# Mutations in a nanobody designed against a peptidylprolyl isomerase

The nanobody covered a largely aromatic pocket on a eukaryotic peptidylprolyl isomerase, together with the hydrophobic and charged residues of the loops around it. All structures and binding outcomes described here were computed, with no experimental measurement behind them.

Target sequence: MGVAREVVQPGDGQNYPQPGDTITIHYDGYLYDESQFDSSRQRDAPFKAPIGVGKLIKGWDEAVPQMSVGEKAILTVTGDYGYGASGFPELIPPHATLVFDVELIAIN

Starting nanobody: QLQLVESGGGLVQAGGSLRLSCTASGSIWVLGWFRQGPGKEREFVAYITDIGSPTYYADSVKGRFTISRDNAKNTLYLQMNSLKSEDTAVYYCAAYPSIPTNEWVWGKGTRVTVSS

Here is the predicted structure of the unmutated complex.
């Protein structure tokens, strides 16, 4: 499918994001070779954004609504669900598979 | 709402220098500069991440332009040295707020004209 979610630590099993909700999430982002390209934890600032409404890469918009609050998961996002053929020069190669270590902290 | 405000454009003689500034209204992962010359498509100039590396430059400006940012002021800079007539363009500040986001956000631009 373009994104796979492997649950590392289950969440509360009750509070799931709905389209348009603001999520609060920590993440570390890696290329397939395990090199890190970004981290909200290194910035010491959780990422906040609306989910499920086309503001985020497709892999996140599809996978994060399946997470409940408190969940830690590994998201593996294929290039077409990430940054595609363009990539991000010097940061994300064309067609790169991305791996995110994510923790859903809060909704709204 | 992310806002980008450019300044510092103007008329300069070939061989001269200018420094462009862009003030951002939020915490931004990647900031950069693009430019659009007369009759041309918008082209990449440079970008810099929030921790200051890596930086990335178009081949046409390497060695002449330096990108930097001051996170305390939320301000991006482009120092342009050894300017040439082909550097004449509207220069746009651009932001990519965070890696999970899917698009650049653009400023309105500042005009740079290099005369011989």
């Amino acid at each position: 499918m373009g994104v796979a979610r492997e649950v590392v630590q289950p969440g509360d099993g009750q509070n799931y994001p709905q389209p348009g909700d603001t999520i609060t999430i920590h993440y570390d982002g890696y290329l397939y070779d395990e090199s890190q390209f970004d981290s909200s934890r290194q910035r010491d600032a959780p990422f906040k954004a609306p989910i499920g409404v086309g503001k985020l890469i497709k892999g996140w918009d599809e996978a994060v609504p399946q997470m409940s609050v408190g969940e830690k998961a590994i998201l593996t996002v294929t290039g077409d669900y990430g940054y595609g053929a363009s990539g991000f020069p010097e940061l994300i190669p064309p067609h790169a598979t991305l791996v995110f270590d994510v923790e859903l902290i809060a909704i709204n | 709402q992310l806002q980008l405000v450019e300044s510092g454009g103007g008329l300069v003689q070939a061989g001269g220098s200018l420094r462009l500034s862009c003030t951002a209204s939020g915490s931004i992962w990647v900031l950069g500069w693009f430019r659009q010359g007369p009759g041309k498509e918008r082209e990449f100039v440079a970008y810099i991440t929030d921790i200051g590396s890596p930086t990335y430059y178009a081949d046409s400006v390497k060695g002449r332009f330096t990108i930097s940012r001051d996170n305390a002021k939320n301000t991006l800079y482009l120092q342009m040295n050894s300017l040439k007539s082909e550097d004449t363009a509207v220069y746009y500040c651009a932001a990519y707020p965070s890696i999970p986001t899917n698009e650049w956000v653009w400023g309105k631009g500042t005009r740079v004209t290099v005369s011989s």

In the starting model, binder Ile99 and Pro100 reached into the pocket formed by target Tyr27, Phe37, Phe47, Trp60 and Tyr83. Binder Trp29, Val30, Tyr47, Tyr96 and Trp104 gathered around Phe88 in a neighbouring target loop. Each design was made from and compared with the baseline, the best design up to that point. All mutations were in the binder.

## W29F and Y47F

When W29F and Y47F were made together, predicted binding went down. Binder Trp29 had lain against target Asp38, Phe88 and Leu91, and binder Tyr47 had hydrogen-bonded to the backbone of target Pro89. Phenylalanine is smaller than tryptophan and lacks tyrosine's hydroxyl. Either loss could have mattered, but the variant gave no reliable structure.

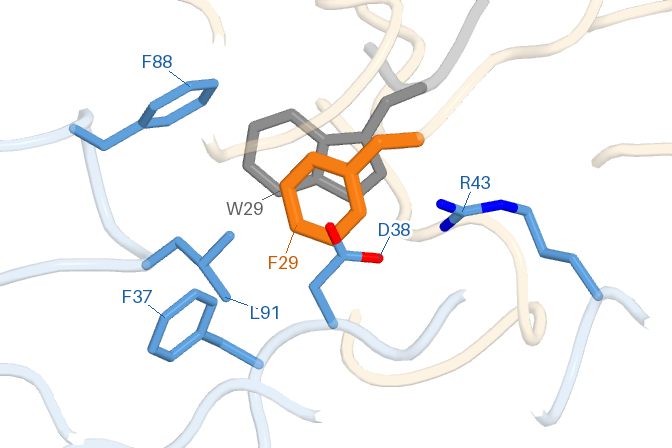
W29F, with the old side chain in gray, the new one in orange, and target Phe37, Asp38, Arg43, Phe88 and Leu91 in blue. The close-ups each come from a single predicted structure, whose polar contacts are dashed; the text follows the consensus of the predictions, so the two can differ.

## I99R and T101I

The pair I99R and T101I was a loss for predicted binding. Binder Ile99 had sat among target Tyr27, Phe37 and Tyr83, with binder Thr101 against target Phe47. The new complex could not be modelled with confidence. Burying a charge among aromatic rings was a plausible cost, although the mutations were not separated.

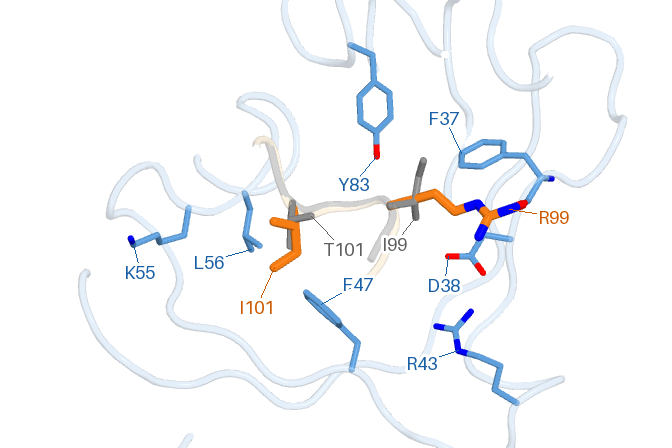
I99R and T101I with nearby target residues, including Phe37, Asp38, Phe47 and Tyr83.

## T101L

With T101L, the modelled association seemed to hold, and the baseline was kept. Binder Thr101 had touched target Phe47 and hydrogen-bonded through its backbone to target Tyr83. Leucine could in principle do both, but its placement was uncertain.

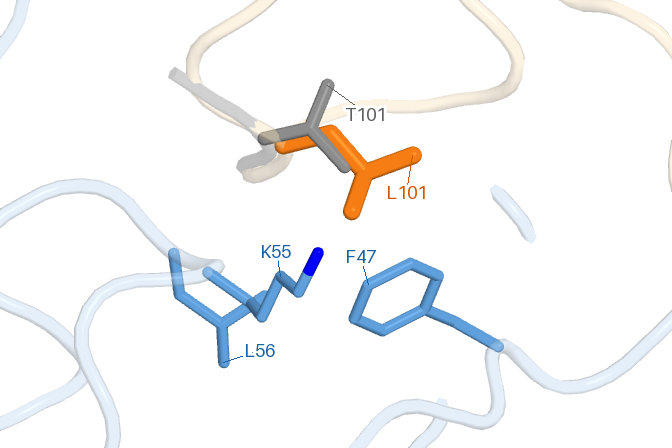
T101L beside target Phe47, Lys55 and Leu56.

## D50N and N102S

The result for D50N with N102S was that predicted binding held steady, and neither was retained. Binder Asp50 had formed a salt bridge with target Arg43, and binder Asn102 a hydrogen bond to the backbone of target Gly54. No dependable structure emerged, but the outcome suggested that neither original side chain was essential.

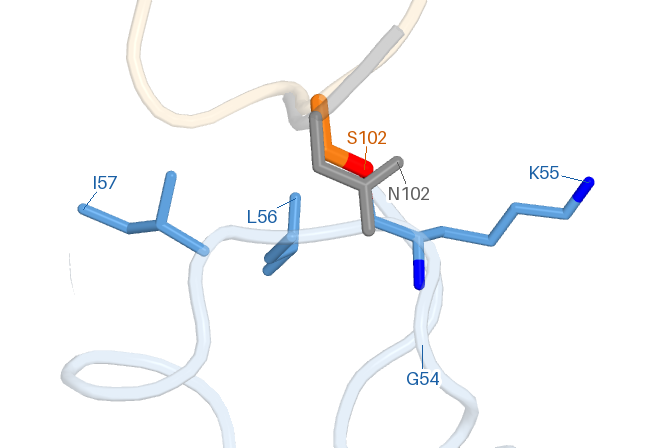
N102S beside target Gly54, Lys55, Leu56 and Ile57.

## T101R

When T101R was introduced, predicted binding went up, and this design became the baseline. Binder Arg101 only grazed target Lys55, giving up threonine's contacts with target Phe47 and Tyr83. Elsewhere, binder Trp29 gained contact with target Phe37, while hydrogen bonds to target Gly54 and Ile57 disappeared. These contacts did not readily explain the gain.

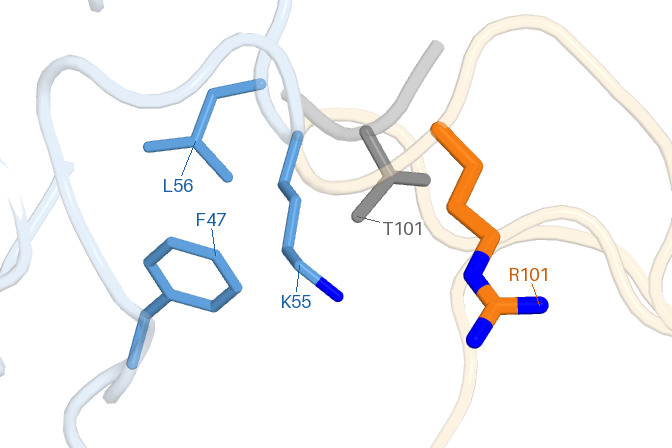
T101R beside target Phe47, Lys55 and Leu56.

## P54R

P54R counted as a gain for predicted binding and was carried forward. Binder Arg54 kept proline's contact with target Leu91 and added a hydrogen bond to the backbone of target Glu90. Binder Ile51 also settled against target Asp38 and Gln42. The benefit could have come from the new bond or from freeing a backbone that proline had constrained.

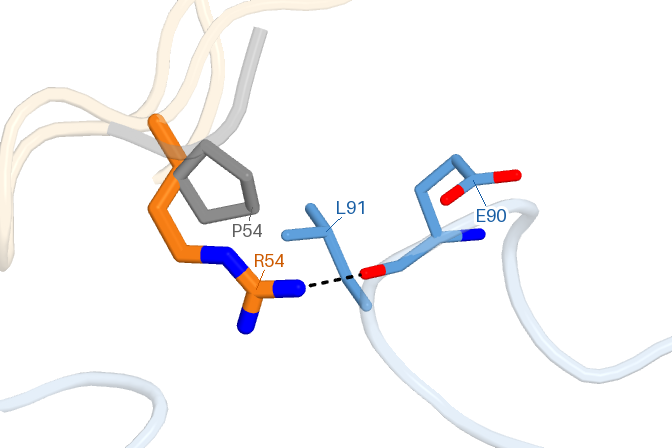
P54R beside target Glu90 and Leu91.

## W29R

With W29R, the modelled association seemed to deteriorate sharply. In the baseline, binder Trp29 hydrogen-bonded to the backbone of target Phe37 and contacted target Phe37, Asp38, Tyr83, Phe88, Leu91 and Ile92. Arginine could not be placed reliably, and a flexible, charged chain was probably a poor substitute for a broad ring on this mostly hydrophobic patch.

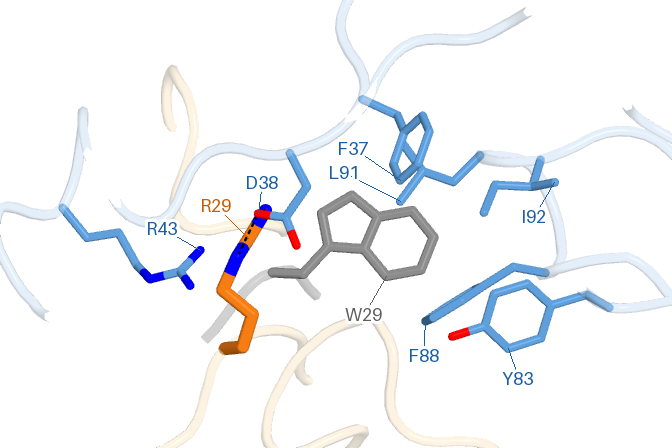
W29R among target residues including Phe37, Asp38, Tyr83, Phe88 and Leu91.

## R54Q and R101I

The finding for R54Q with R101I was a large fall in predicted binding. Binder Arg54 had bonded to target Glu90, while binder Arg101 by now lay along target Lys55, Leu56 and Ile57, with a backbone hydrogen bond to that lysine. A β-branched isoleucine may have disturbed this arrangement, but the model was uncertain and neither mutation was isolated.

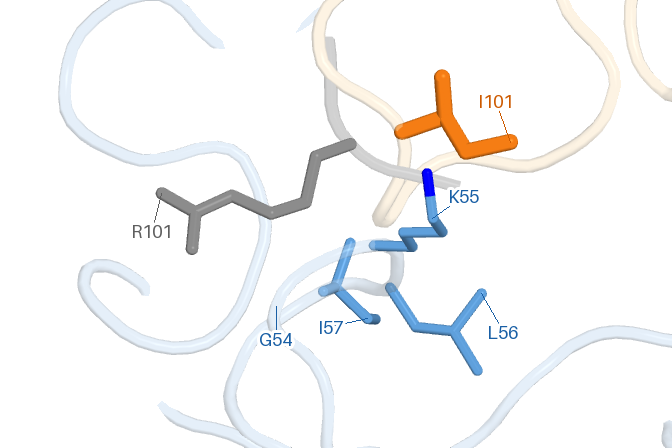
R101I laid onto the earlier design's pose, beside target Gly54, Lys55, Leu56 and Ile57.

## Y47L

When Y47L was made, predicted binding dropped steeply, leaving no well-defined complex. Binder Tyr47 had rested on target Phe88 and Leu91 and hydrogen-bonded to the backbone of target Pro89. Leucine has neither ring nor hydroxyl, so hydrophobicity alone appeared insufficient here.

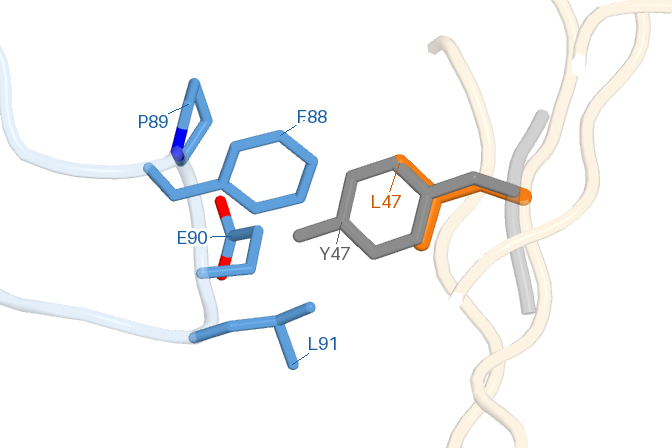
Y47L beside target Phe88, Pro89, Glu90 and Leu91.

## R54G

R54G was neutral for predicted binding, and arginine stayed in the baseline. Glycine lost the interactions with target Glu90 and Leu91 and made no persistent contact of its own. The earlier gain from P54R may therefore have owed more to removing proline than to adding arginine.

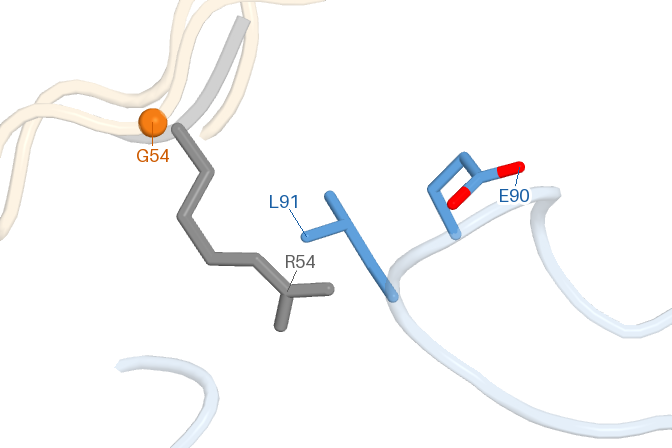
R54G beside target Glu90 and Leu91.

## Y96R and W104S

With Y96R and W104S, the modelled association seemed to weaken greatly. Binder Tyr96 and Trp104 had both leaned on target Phe88. Their polar replacements probably dismantled part of the aromatic enclosure around that ring, although no trustworthy structure was obtained and each mutation's share was unknown.

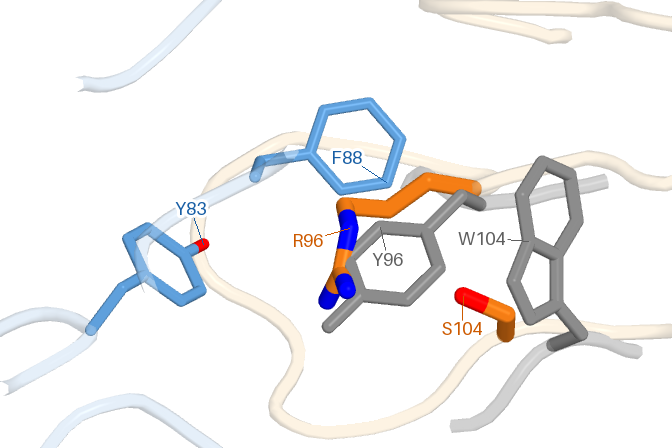
Y96R and W104S beside target Tyr83 and Phe88.

## S27L

For S27L, predicted binding held steady, and serine was kept. Both side chains touched target Arg43, so extra hydrophobic bulk apparently offered little beside this charged helix residue.

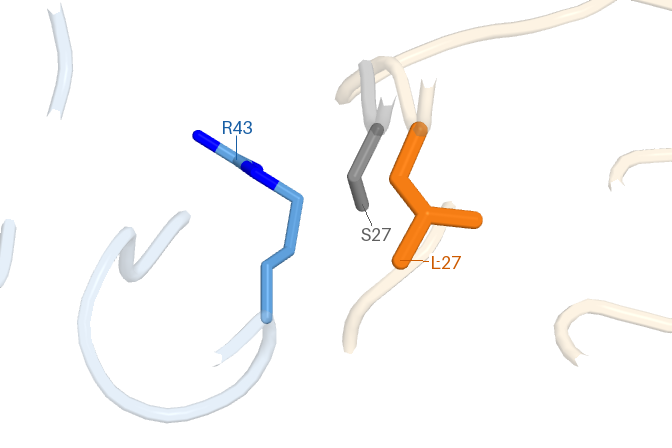
S27L beside target Arg43.

## R101P

When R101P was introduced, predicted binding declined. Binder Arg101 had run along target Lys55 to Ile57, making a backbone-to-backbone hydrogen bond with the lysine. Proline lacks an amide hydrogen and restricts the chain, which may have disrupted this pairing, but its position was unresolved.

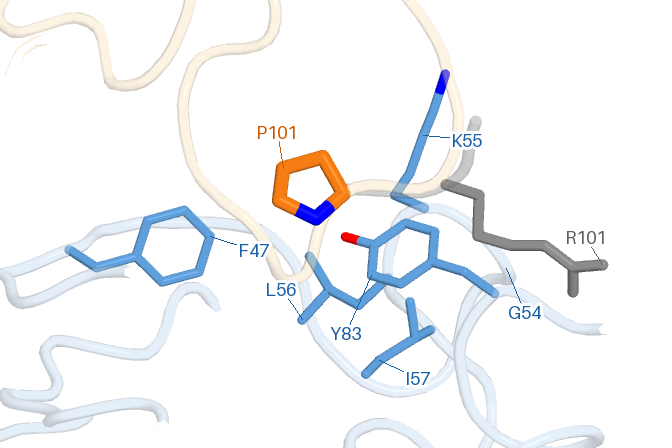
R101P among target residues including Phe47, Lys55, Leu56 and Ile57.

## L31M and I99A

L31M with I99A was a win for predicted binding, and both entered the baseline. Binder residue 31 made no lasting target contact before or after. In the preceding baseline, binder Ile99 had lain against target Tyr27, Phe47, Leu56, Trp60 and Phe100, with its backbone bonded to target Ile57.

Binder Ala99 instead sat against target Phe37 and Asp38 and made backbone hydrogen bonds to target Asp38 and Tyr83, while binder Pro100 occupied the site by target Trp60 and Ile57. The smaller residue may have let the loop reseat, although an internal effect of binder Met31 could not be excluded.

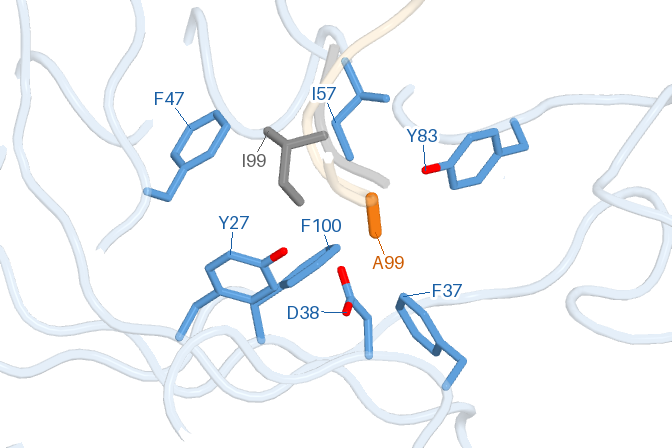
I99A among target residues including Tyr27, Phe37, Asp38, Ile57 and Tyr83.

## V30R and A99I

With V30R and A99I, the modelled association seemed to deteriorate severely, and no clear binding geometry remained. Binder Val30 had touched target Phe88, where a charge was probably unwelcome. Isoleucine restored the bulk just removed from binder position 99, so either mutation could have contributed.

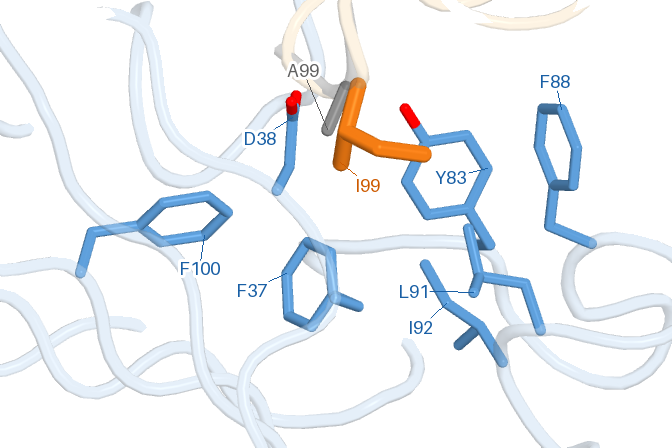
A99I among target residues including Phe37, Asp38, Tyr83 and Phe88.

## A99K

The outcome for A99K was much weaker predicted binding. Binder Ala99 had fitted closely against target Phe37 and Asp38. Lysine might have paired with that aspartate, but no convincing complex emerged. Its length and charge probably suited the confined site poorly.

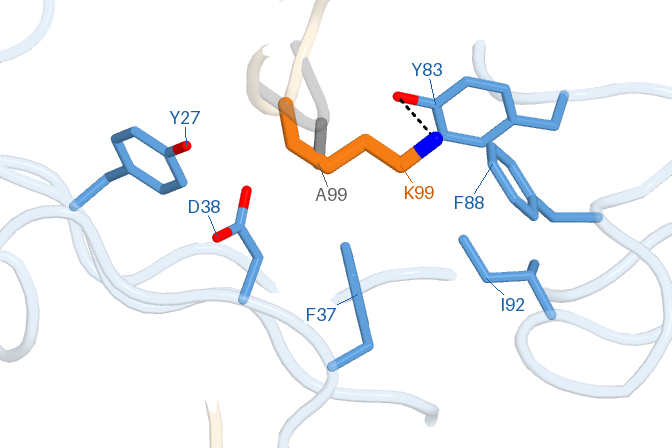
A99K among target residues including Tyr27, Phe37, Asp38 and Tyr83.

## W104Y

When W104Y was made, predicted binding went down. Binder Trp104 had rested against target Phe88, which tyrosine only brushed. A new contact between binder Asn102 and target Ile57 did not make up the difference, suggesting that the larger ring's reach mattered.

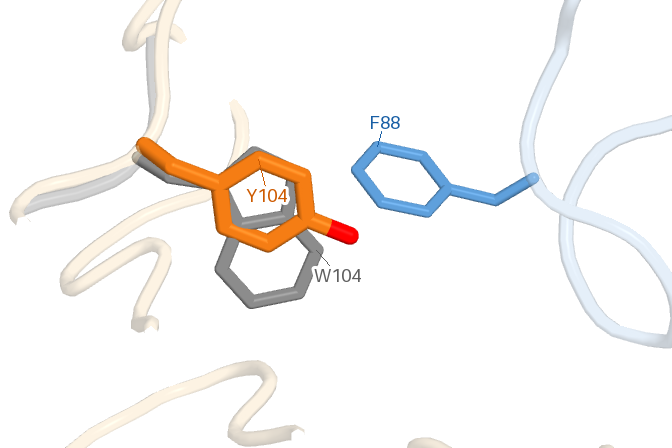
W104Y beside target Phe88.

## A99R and P100L

A99R with P100L was a heavy loss for predicted binding. Binder Ala99 had adjoined target Phe37 and Asp38, and binder Pro100 had nestled among target Tyr27, Phe47 and Trp60. Enlarging both probably overfilled the pocket, and the charge echoed A99K, but the model was too uncertain to show this.

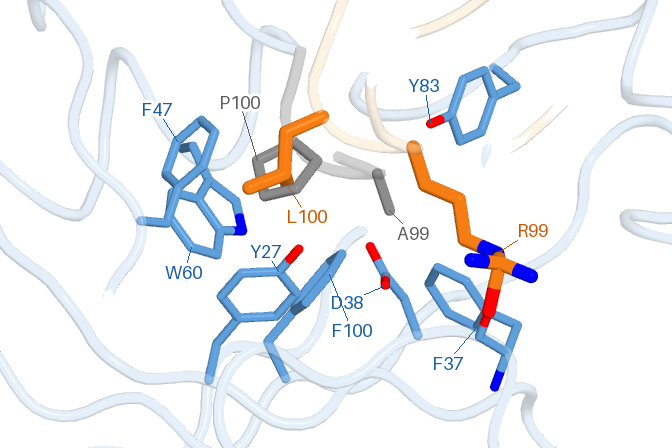
A99R and P100L among target residues including Tyr27, Phe37, Phe47 and Trp60.

## I51L and P100A

With I51L and P100A, the modelled association seemed to improve greatly, and both were retained. Binder Ile51 had contacted target Asp38, whereas leucine only skimmed target Gln42. Binder Ala100 gave up proline's contacts with target Tyr27 and Phe47 but kept those with target Trp60 and the Ile57 backbone.

Binder Ser98 gained a hydrogen bond to target Tyr27, and the backbone of binder Arg101 gained one to target Tyr83. A less constrained loop may have allowed these bonds, although neither mutation was tested alone.

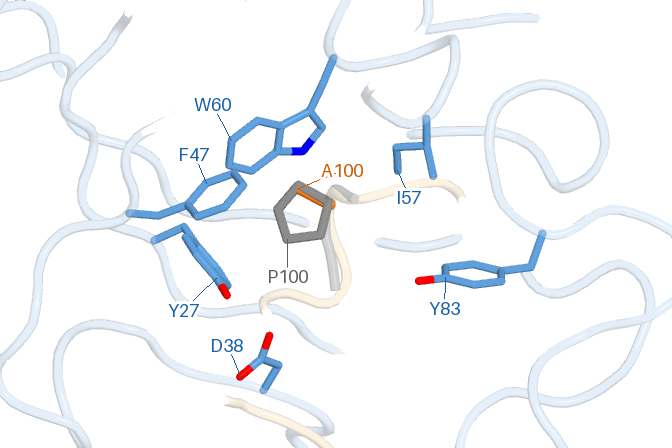
P100A among target residues including Tyr27, Phe47, Ile57, Trp60 and Tyr83.

## L31M, I51L, P54R, I99A, P100A and T101R combined

The best design carried these six mutations. Its interface was modelled with confidence, and its predicted binding was far better than that of the starting nanobody.

Final sequence: QLQLVESGGGLVQAGGSLRLSCTASGSIWVMGWFRQGPGKEREFVAYITDLGSRTYYADSVKGRFTISRDNAKNTLYLQMNSLKSEDTAVYYCAAYPSAARNEWVWGKGTRVTVSS

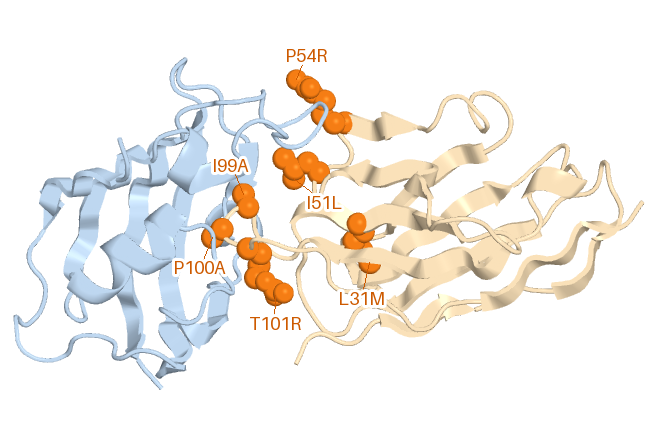
The whole final complex, with the target in pale blue, the binder in pale orange and the side chains that differ from the start as orange spheres.

## What the predictions favored against this target

In the pocket, the predictions favored a compact loop held by hydrogen bonds. Alanines at binder positions 99 and 100, each introduced alongside another mutation, presented their backbones to target Asp38, Tyr83 and Ile57, flanked by bonds from binder Ser98, Arg101 and Asn102. Arginine was the best residue tried at binder position 101.

Around target Phe88 and Leu91, they favored large aromatic side chains at binder Trp29, Tyr47 and Trp104, with less direct evidence for keeping binder Tyr96 and Val30. Binder positions 27 and 54 were more permissive, although arginine was preferred to proline at 54.

The changes to avoid, according to the predictions, were lysine or arginine at binder position 99, proline at 101, and smaller or charged replacements in the cluster around target Phe88. Isoleucine at binder position 101 was also suspect, although it was only tried alongside other mutations.